A proline, set in a helix at a site that also holds several arginines, is the most distinctive residue on this face of the target, the bacterial tellurium resistance protein TerW.

Target sequence: MQLSTRQARVYKLATILGPGKPVTAAKIITALACSEPTLTRALKDLRESYSADIKYSKASHAYQLVDPGLLNKKQLRRMSEALTANAQLKPAQTVNVVSLDKEKKKAVSLSLKMSILQKIELISMLSGVTRSEAVEMIVGEYADRLIREIKAEQKAGE

The starting design is a helical minibinder of 66 residues with no reliably predicted position on the target.

Starting sequence: SEIEDLEEEIDLAKHDLRYFERQMREVAKDMGSRANRARFRALAQRYQATQAQKRRLQRQLRRARQ

The predicted pose of the binder on its target:
Amino acid sequence: MQLSTRQARVYKLATILGPGKPVTAAKIITALACSEPTLTRALKDLRESYSADIKYSKASHAYQLVDPGLLNKKQLRRMSEALTANAQLKPAQTVNVVSLDKEKKKAVSLSLKMSILQKIELISMLSGVTRSEAVEMIVGEYADRLIREIKAEQKAGE
Amino acid sequence: SEIEDLEEEIDLAKHDLRYFERQMREVAKDMGSRANRARFRALAQRYQATQAQKRRLQRQLRRARQ
Repeated sequence: MQLSTRQARVYKLATILGPGKPVTAAKIITALACSEPTLTRALKDLRESYSADIKYSKASHAYQLVDPGLLNKKQLRRMSEALTANAQLKPAQTVNVVSLDKEKKKAVSLSLKMSILQKIELISMLSGVTRSEAVEMIVGEYADRLIREIKAEQKAGE
Repeated sequence: SEIEDLEEEIDLAKHDLRYFERQMREVAKDMGSRANRARFRALAQRYQATQAQKRRLQRQLRRARQ
């Protein structure tokens, strides 16, 4: 049966804490690839749905399952198997939905590799600018140097 | 309630998106590293997936409010 994103997160958290060893918050966040509020909610879900007693050590910044409640070995095995089965289901493809921003800009039509588009989108996100502005930033940063290099190569080859 | 659950899940998705963005910004400081380029791609994929999930939740929320 397919797990929702929220269920899968709770199951993965359960498998991480299930052995009963302390695990740092940083390690859990990295393993779940989530924000701290998302981790806090998953911990709440385990405590409420499985009666799990999870203690937090401020000194070590770690969580530890001290009373598994309903998270016995059989339940943890079922959760691990469900995670494995869920991972084998094809997730929805990453949809390559290109923004319709081109409708409001000068007509420049380019075919770009997805890896290049991803870099343009990241610059846009990091700088808080549109994709068009991100391209303008890249060109502004490098174009003059590249033009000089091209002219120098043309001279040498002549 | 369904509405409250959807609102919470949308809020968590927003927090996750900010986290992925911060991580991508940090990794982008050294894109010469092959490991960092791979980590960046993985973070970008998670960002896109979480955005798509947030949009689905927002559609569900609109329907639930009708």

All structures, and the effect of every swap, are computed rather than measured.

## Design 1: R46L

The R46L swap enhances predicted affinity for the target. The binder now takes up a defined position, with Leu46 of its second helix against target Ala33. A leucine plausibly suits that small nonpolar side chain better than a charged arginine does. This becomes the working design.

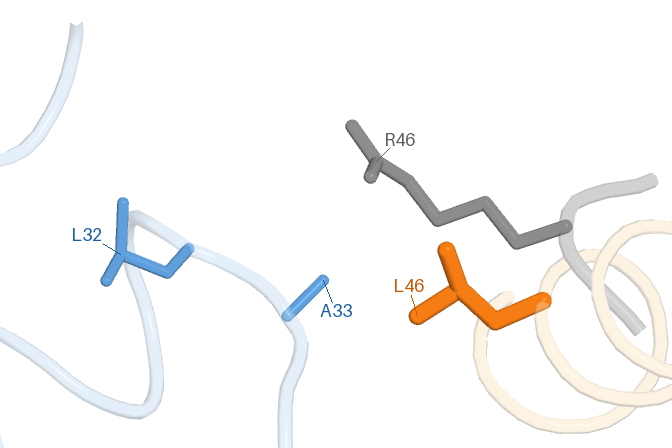
R46L beside target Leu32 and Ala33, with the old side chain gray, the new one orange and target residues blue. The close-ups each come from a single predicted structure, whose polar contacts are dashed; some don't hold up in repeat predictions, and the text doesn't count them.

## Design 2: L12S

For L12S versus the working design, predicted binding strongly favors the working design. Leu12, on the binder's first helix, rests against target Pro37 and Arg41; with serine, the binder cannot be placed reliably. Serine is probably too small and polar to cover the proline ring and the arginine's hydrocarbon stem. Leu12 stays.

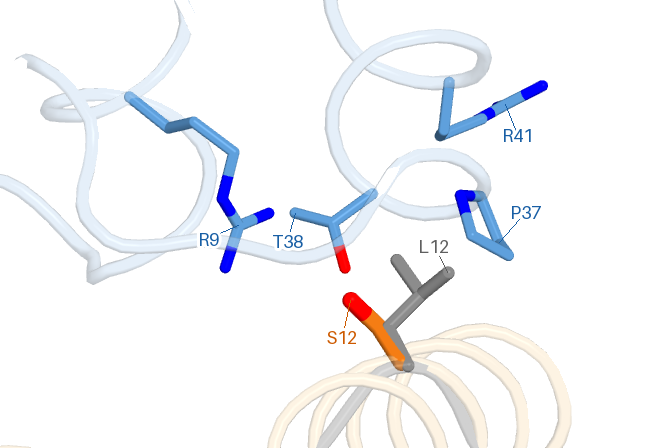
L12S laid onto the earlier pose, with target Arg9, Pro37, Thr38 and Arg41.

## Design 3: Y19F+E21R

When Y19F+E21R is introduced, predicted binding improves. The binder sits differently, though Phe19 in its first helix meets target Ile29, Cys34 and Ser35 as Tyr19 did. Position 21 makes no lasting contact either way. Losing the hydroxyl may suit this largely nonpolar patch, but neither swap is tested alone. Both are carried forward.

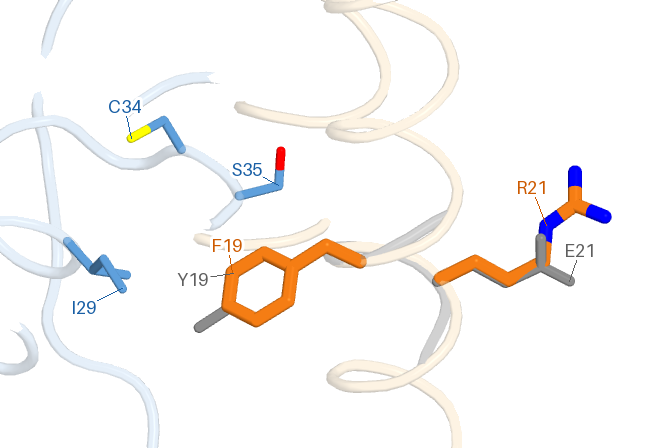
Y19F+E21R near target Ile29, Cys34 and Ser35, with the old binder laid onto the new pose.

## Design 4: Q51L+R56Q

With Q51L+R56Q present, the binder's hold is expected to stay about the same. The pose shifts, but neither second-helix position engages the target consistently before or after, which may explain the indifference. Neither swap is kept.

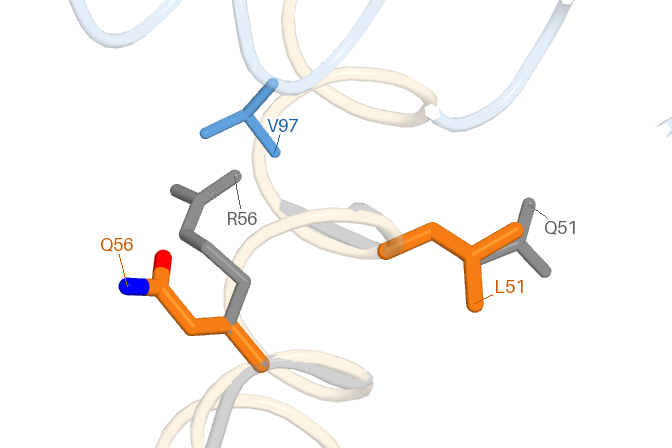
Q51L+R56Q with target Val97, the old binder overlaid on the new pose.

## Design 5: Q45A+Q51L

The Q45A+Q51L variant and the working design are predicted to bind about equally. In the second helix, position 45 remains free of stable contacts, while Leu51 reaches target Glu141 in a shifted pose. A nonpolar side chain probably gains little beside a carboxylate. The working design is unchanged.

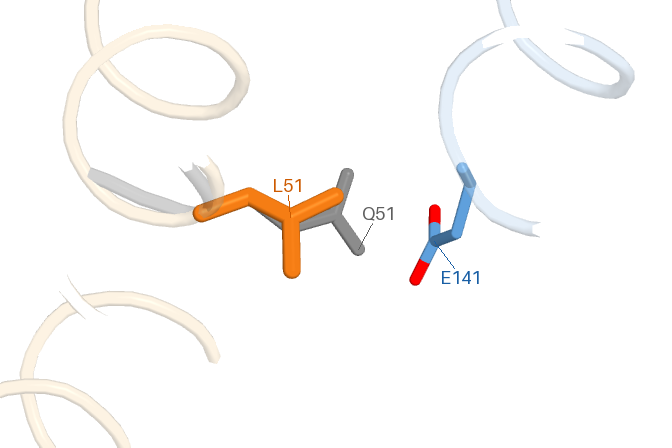
Q51L beside target Glu141, with the old binder laid onto the new pose.

## Design 6: H15V+K29Y+Q48L

The H15V+K29Y+Q48L swaps sharply reduce predicted affinity, leaving no dependable pose. Of the original binder residues, only His15 in the first helix has a regular partner, target Pro37. Losing that ring-to-ring contact is a possible cause, though the other swaps may contribute. All are discarded.

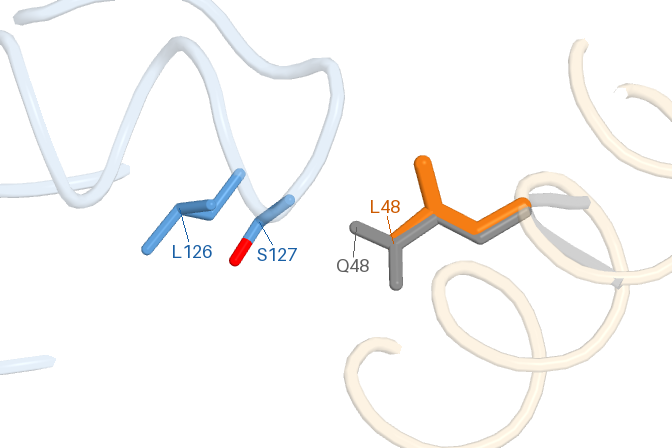
Q48L laid onto the earlier pose, near target Leu126 and Ser127.

## Design 7: D5E+L46N+Q53I

Comparing D5E+L46N+Q53I with the working design gives the variant a large advantage in predicted binding. In the second helix, Ile53 lies against target Thr5, which Gln53 only grazed, and binder Arg56 gains a hydrogen bond to the same threonine as the pose shifts. Asn46 keeps little of leucine's contact with target Ala33, and Glu5, like Asp5, just brushes target Arg6.

Engaging both the nonpolar and polar parts of Thr5 may account for the gain, although no single swap can be credited. All three enter the working design.

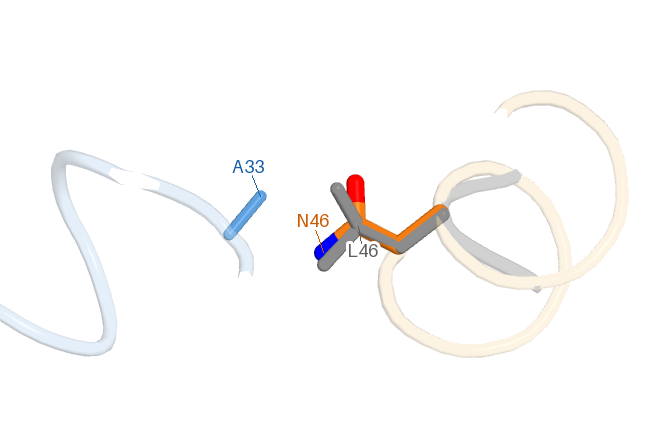
L46N beside target Ala33, with the old binder overlaid on the new pose.

## Design 8: L12H+H15F

When L12H+H15F is introduced, modelled binding declines steeply. Both original first-helix residues touch target Pro37, and Leu12 also meets target Arg41; the variant has no settled position. A polar ring at 12 or a larger ring at 15 may fit poorly around the proline. Neither is retained.

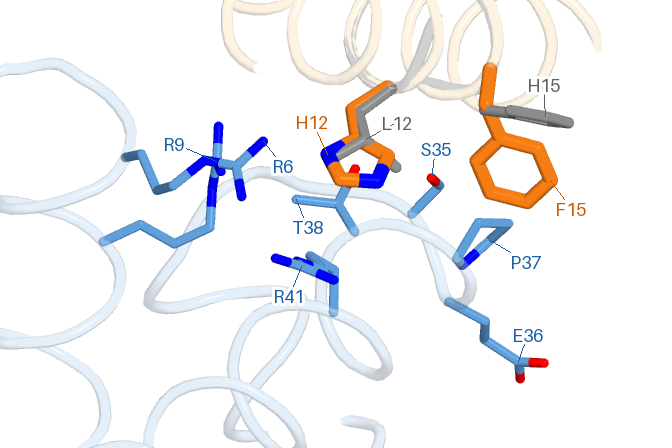
L12H+H15F laid onto the earlier pose, with target residues including Pro37, Thr38 and Arg41.

## Design 9: E8M+D16E

With E8M+D16E in place, the binder's hold is expected to loosen greatly, and its placement becomes uncertain. In the first helix, Glu8 forms salt bridges with target Arg6 and Arg41, while Asp16 touches target Cys34 and hydrogen bonds to Thr38 and Ser35, including the serine's backbone. Methionine removes a charge, and the longer glutamate may overshoot those hydrogen bonds. Either could be responsible, and both are dropped.

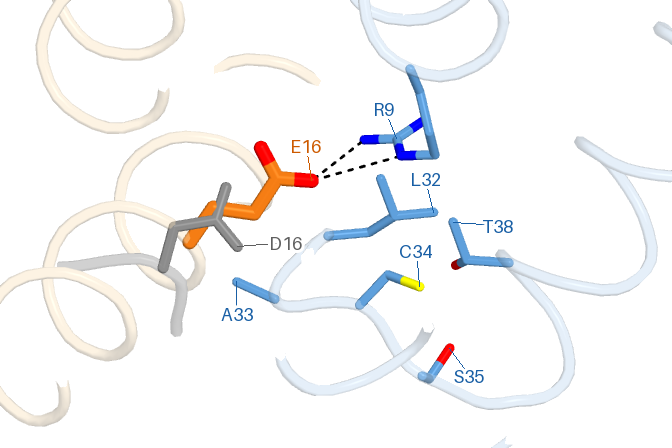
D16E among target residues including Cys34, Ser35 and Thr38.

## Design 10: A44V+Q51Y

Set against the working design, A44V+Q51Y is predicted to bind about the same. Two previously unengaged second-helix positions reach the target in a shifted pose: Val44 meets Ser127, and Tyr51 skims Gly140. These contacts appear to add little, and the swaps are not adopted.

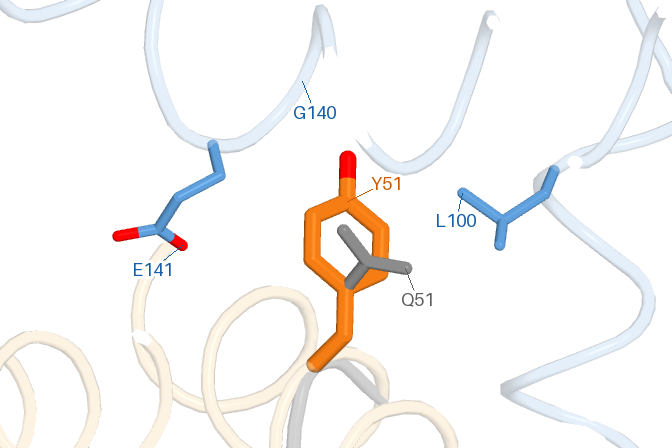
Q51Y near target Leu100, Gly140 and Glu141, with the old binder laid onto the new pose.

## Design 11: Q45A

The Q45A swap is essentially neutral for predicted affinity. The pose shifts, but neither glutamine nor alanine holds a target contact from this second-helix position, suggesting that the side chain matters little. Gln45 remains.

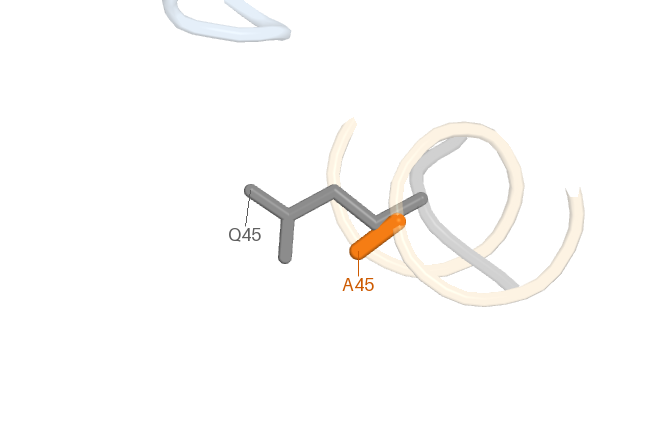
Q45A, with no target residue near enough to draw.

## Design 12: E9Q+L12V+F20V

Between E9Q+L12V+F20V and the working design, computed binding heavily favors the latter. In the first helix, Glu9 pairs with target Arg6 and Arg9, Leu12 covers target Pro37 and Arg41, and Phe20 rests on target Ala33. The variant finds no reliable pose. Lost charge and the shorter reach of the valines could each contribute. The swaps are set aside.

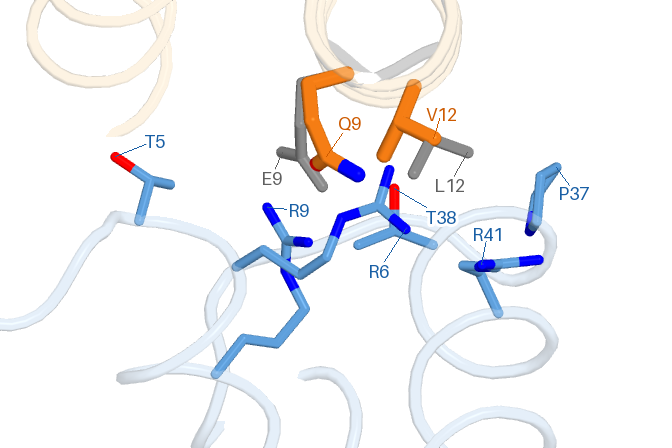
E9Q+L12V laid onto the earlier pose, with target residues including Arg6, Arg9, Pro37 and Arg41.

## Design 13: L12Y+D16T+A28F

On introducing L12Y+D16T+A28F into the first helix, predicted binding falls sharply and the pose becomes uncertain. Tyrosine may crowd the space by target Pro37 and Arg41, and threonine lacks the carboxylate that Asp16 offers target Ser35 and Thr38. Binder Ala28 has no regular contact to lose. The effects cannot be separated, and none of the swaps is kept.

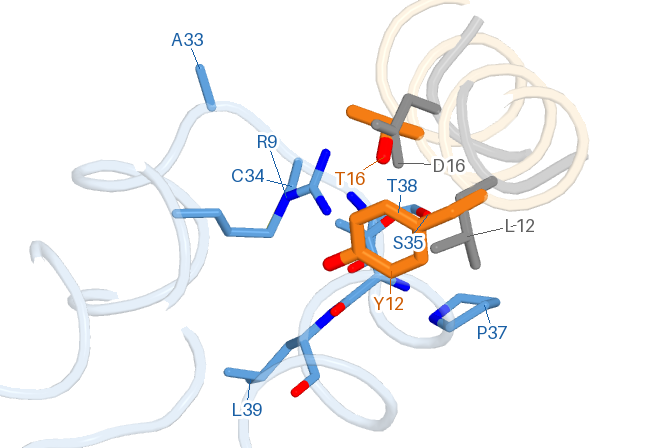
L12Y+D16T laid onto the earlier pose, with target residues including Ser35, Pro37 and Thr38.

## Design 14: F20L+Q45A

With F20L+Q45A present, the binder's hold is predicted to loosen. Leu20 scarcely reaches target Ala33, against which Phe20 sits. New packing of binder Asp16 with target Thr38, and of binder Asn46 with Ala33, evidently does not compensate. Because Q45A alone is neutral and still makes no lasting contact, losing the aromatic ring is the likely cause. The working design stands.

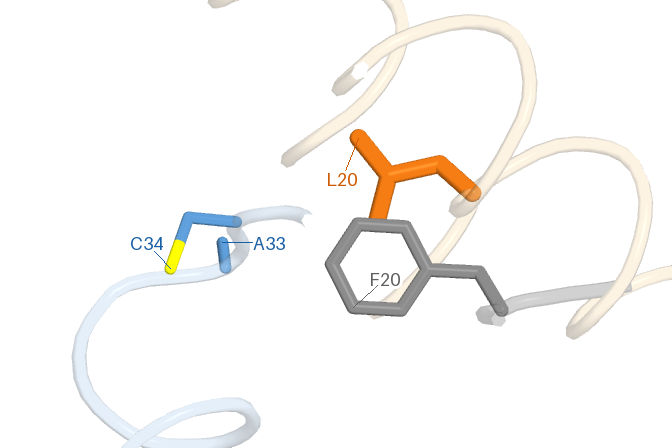
F20L beside target Ala33 and Cys34.

## Design 15: E8W+F19H+F20V

The E8W+F19H+F20V variant is predicted to bind far more weakly than the working design, and cannot be positioned with confidence. Tryptophan cannot reproduce the salt bridges of binder Glu8, histidine brings polarity to the position facing target Ile29 and Cys34, and valine offers target Ala33 less surface. Any of these first-helix swaps may contribute, and all are discarded.

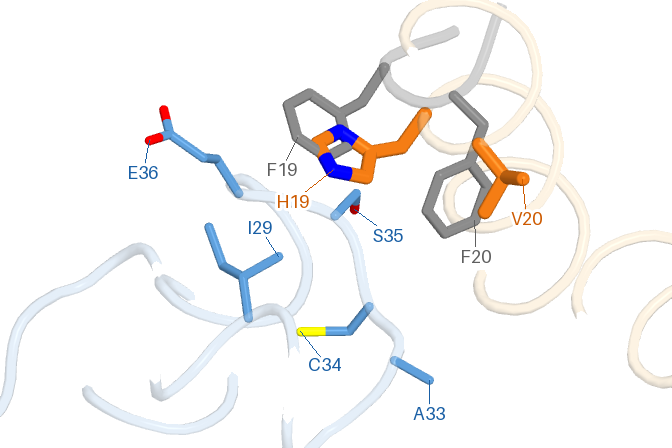
F19H+F20V with target residues including Ile29, Ala33, Cys34 and Ser35.

## Design 16: E8Y+Y47K+Q48H

The E8Y+Y47K+Q48H swaps reduce predicted affinity. Tyr8 still touches target Arg41 but lacks glutamate's salt bridges, and in the shifted pose binder Glu9 loses its bridge to target Arg6.

Two formerly unengaged second-helix positions gain partners. Lys47 pairs with target Glu133 but approaches the like-charged Lys105, and His48 touches target Thr130 and hydrogen bonds to Glu133. Binder Leu12 and Asn46 also gain packing with target Thr38 and Ala33, respectively. The lost arginine pairings and the repulsion may outweigh these additions. The swaps are not kept.

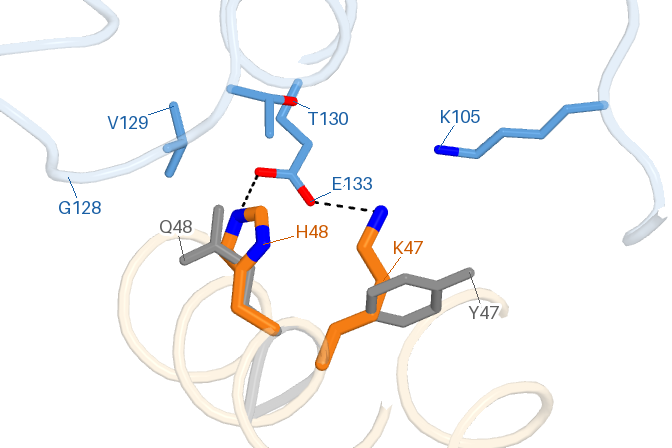
Y47K+Q48H near target Lys105, Thr130 and Glu133, with the old binder laid onto the new pose.

## What the target favors

The best design overall is design 7, which carries D5E+Y19F+E21R+R46N+Q53I relative to the start. It is predicted to bind far better than the starting design, with a confidently modelled interface.

Final sequence: SEIEELEEEIDLAKHDLRFFRRQMREVAKDMGSRANRARFRALAQNYQATQAIKRRLQRQLRRARQ

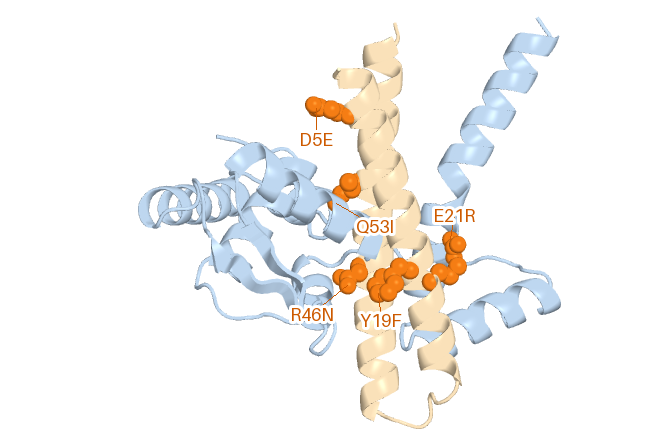
The final complex, with the target pale blue, the binder pale orange and side chains that differ from the start as orange spheres.

The predictions favor a first helix that combines acidic and nonpolar side chains. Binder Glu8 and Glu9 complement target Arg6, Arg9 and Arg41, and the short carboxylate of Asp16 hydrogen bonds to target Ser35 and Thr38. A medium-sized nonpolar residue, Leu12, joins the ring of His15 against target Pro37, while aromatic Phe19 and Phe20 cover the target patch formed by Ile29 and Ala33 through Ser35. From the second helix, Phe40 meets target Leu126, and nonpolar Ile53 and hydrogen-bonding Arg56 engage target Thr5.

The predictions disfavor serine at binder position 12 and, by inference, leucine in place of the ring at 20. Every other design that alters Glu8, Glu9, Leu12, His15 or Asp16 also fares worse, although those swaps come in combinations and cannot be blamed individually. The swaps tried at positions 44, 45 and 51 bring no predicted benefit, even where they add contacts.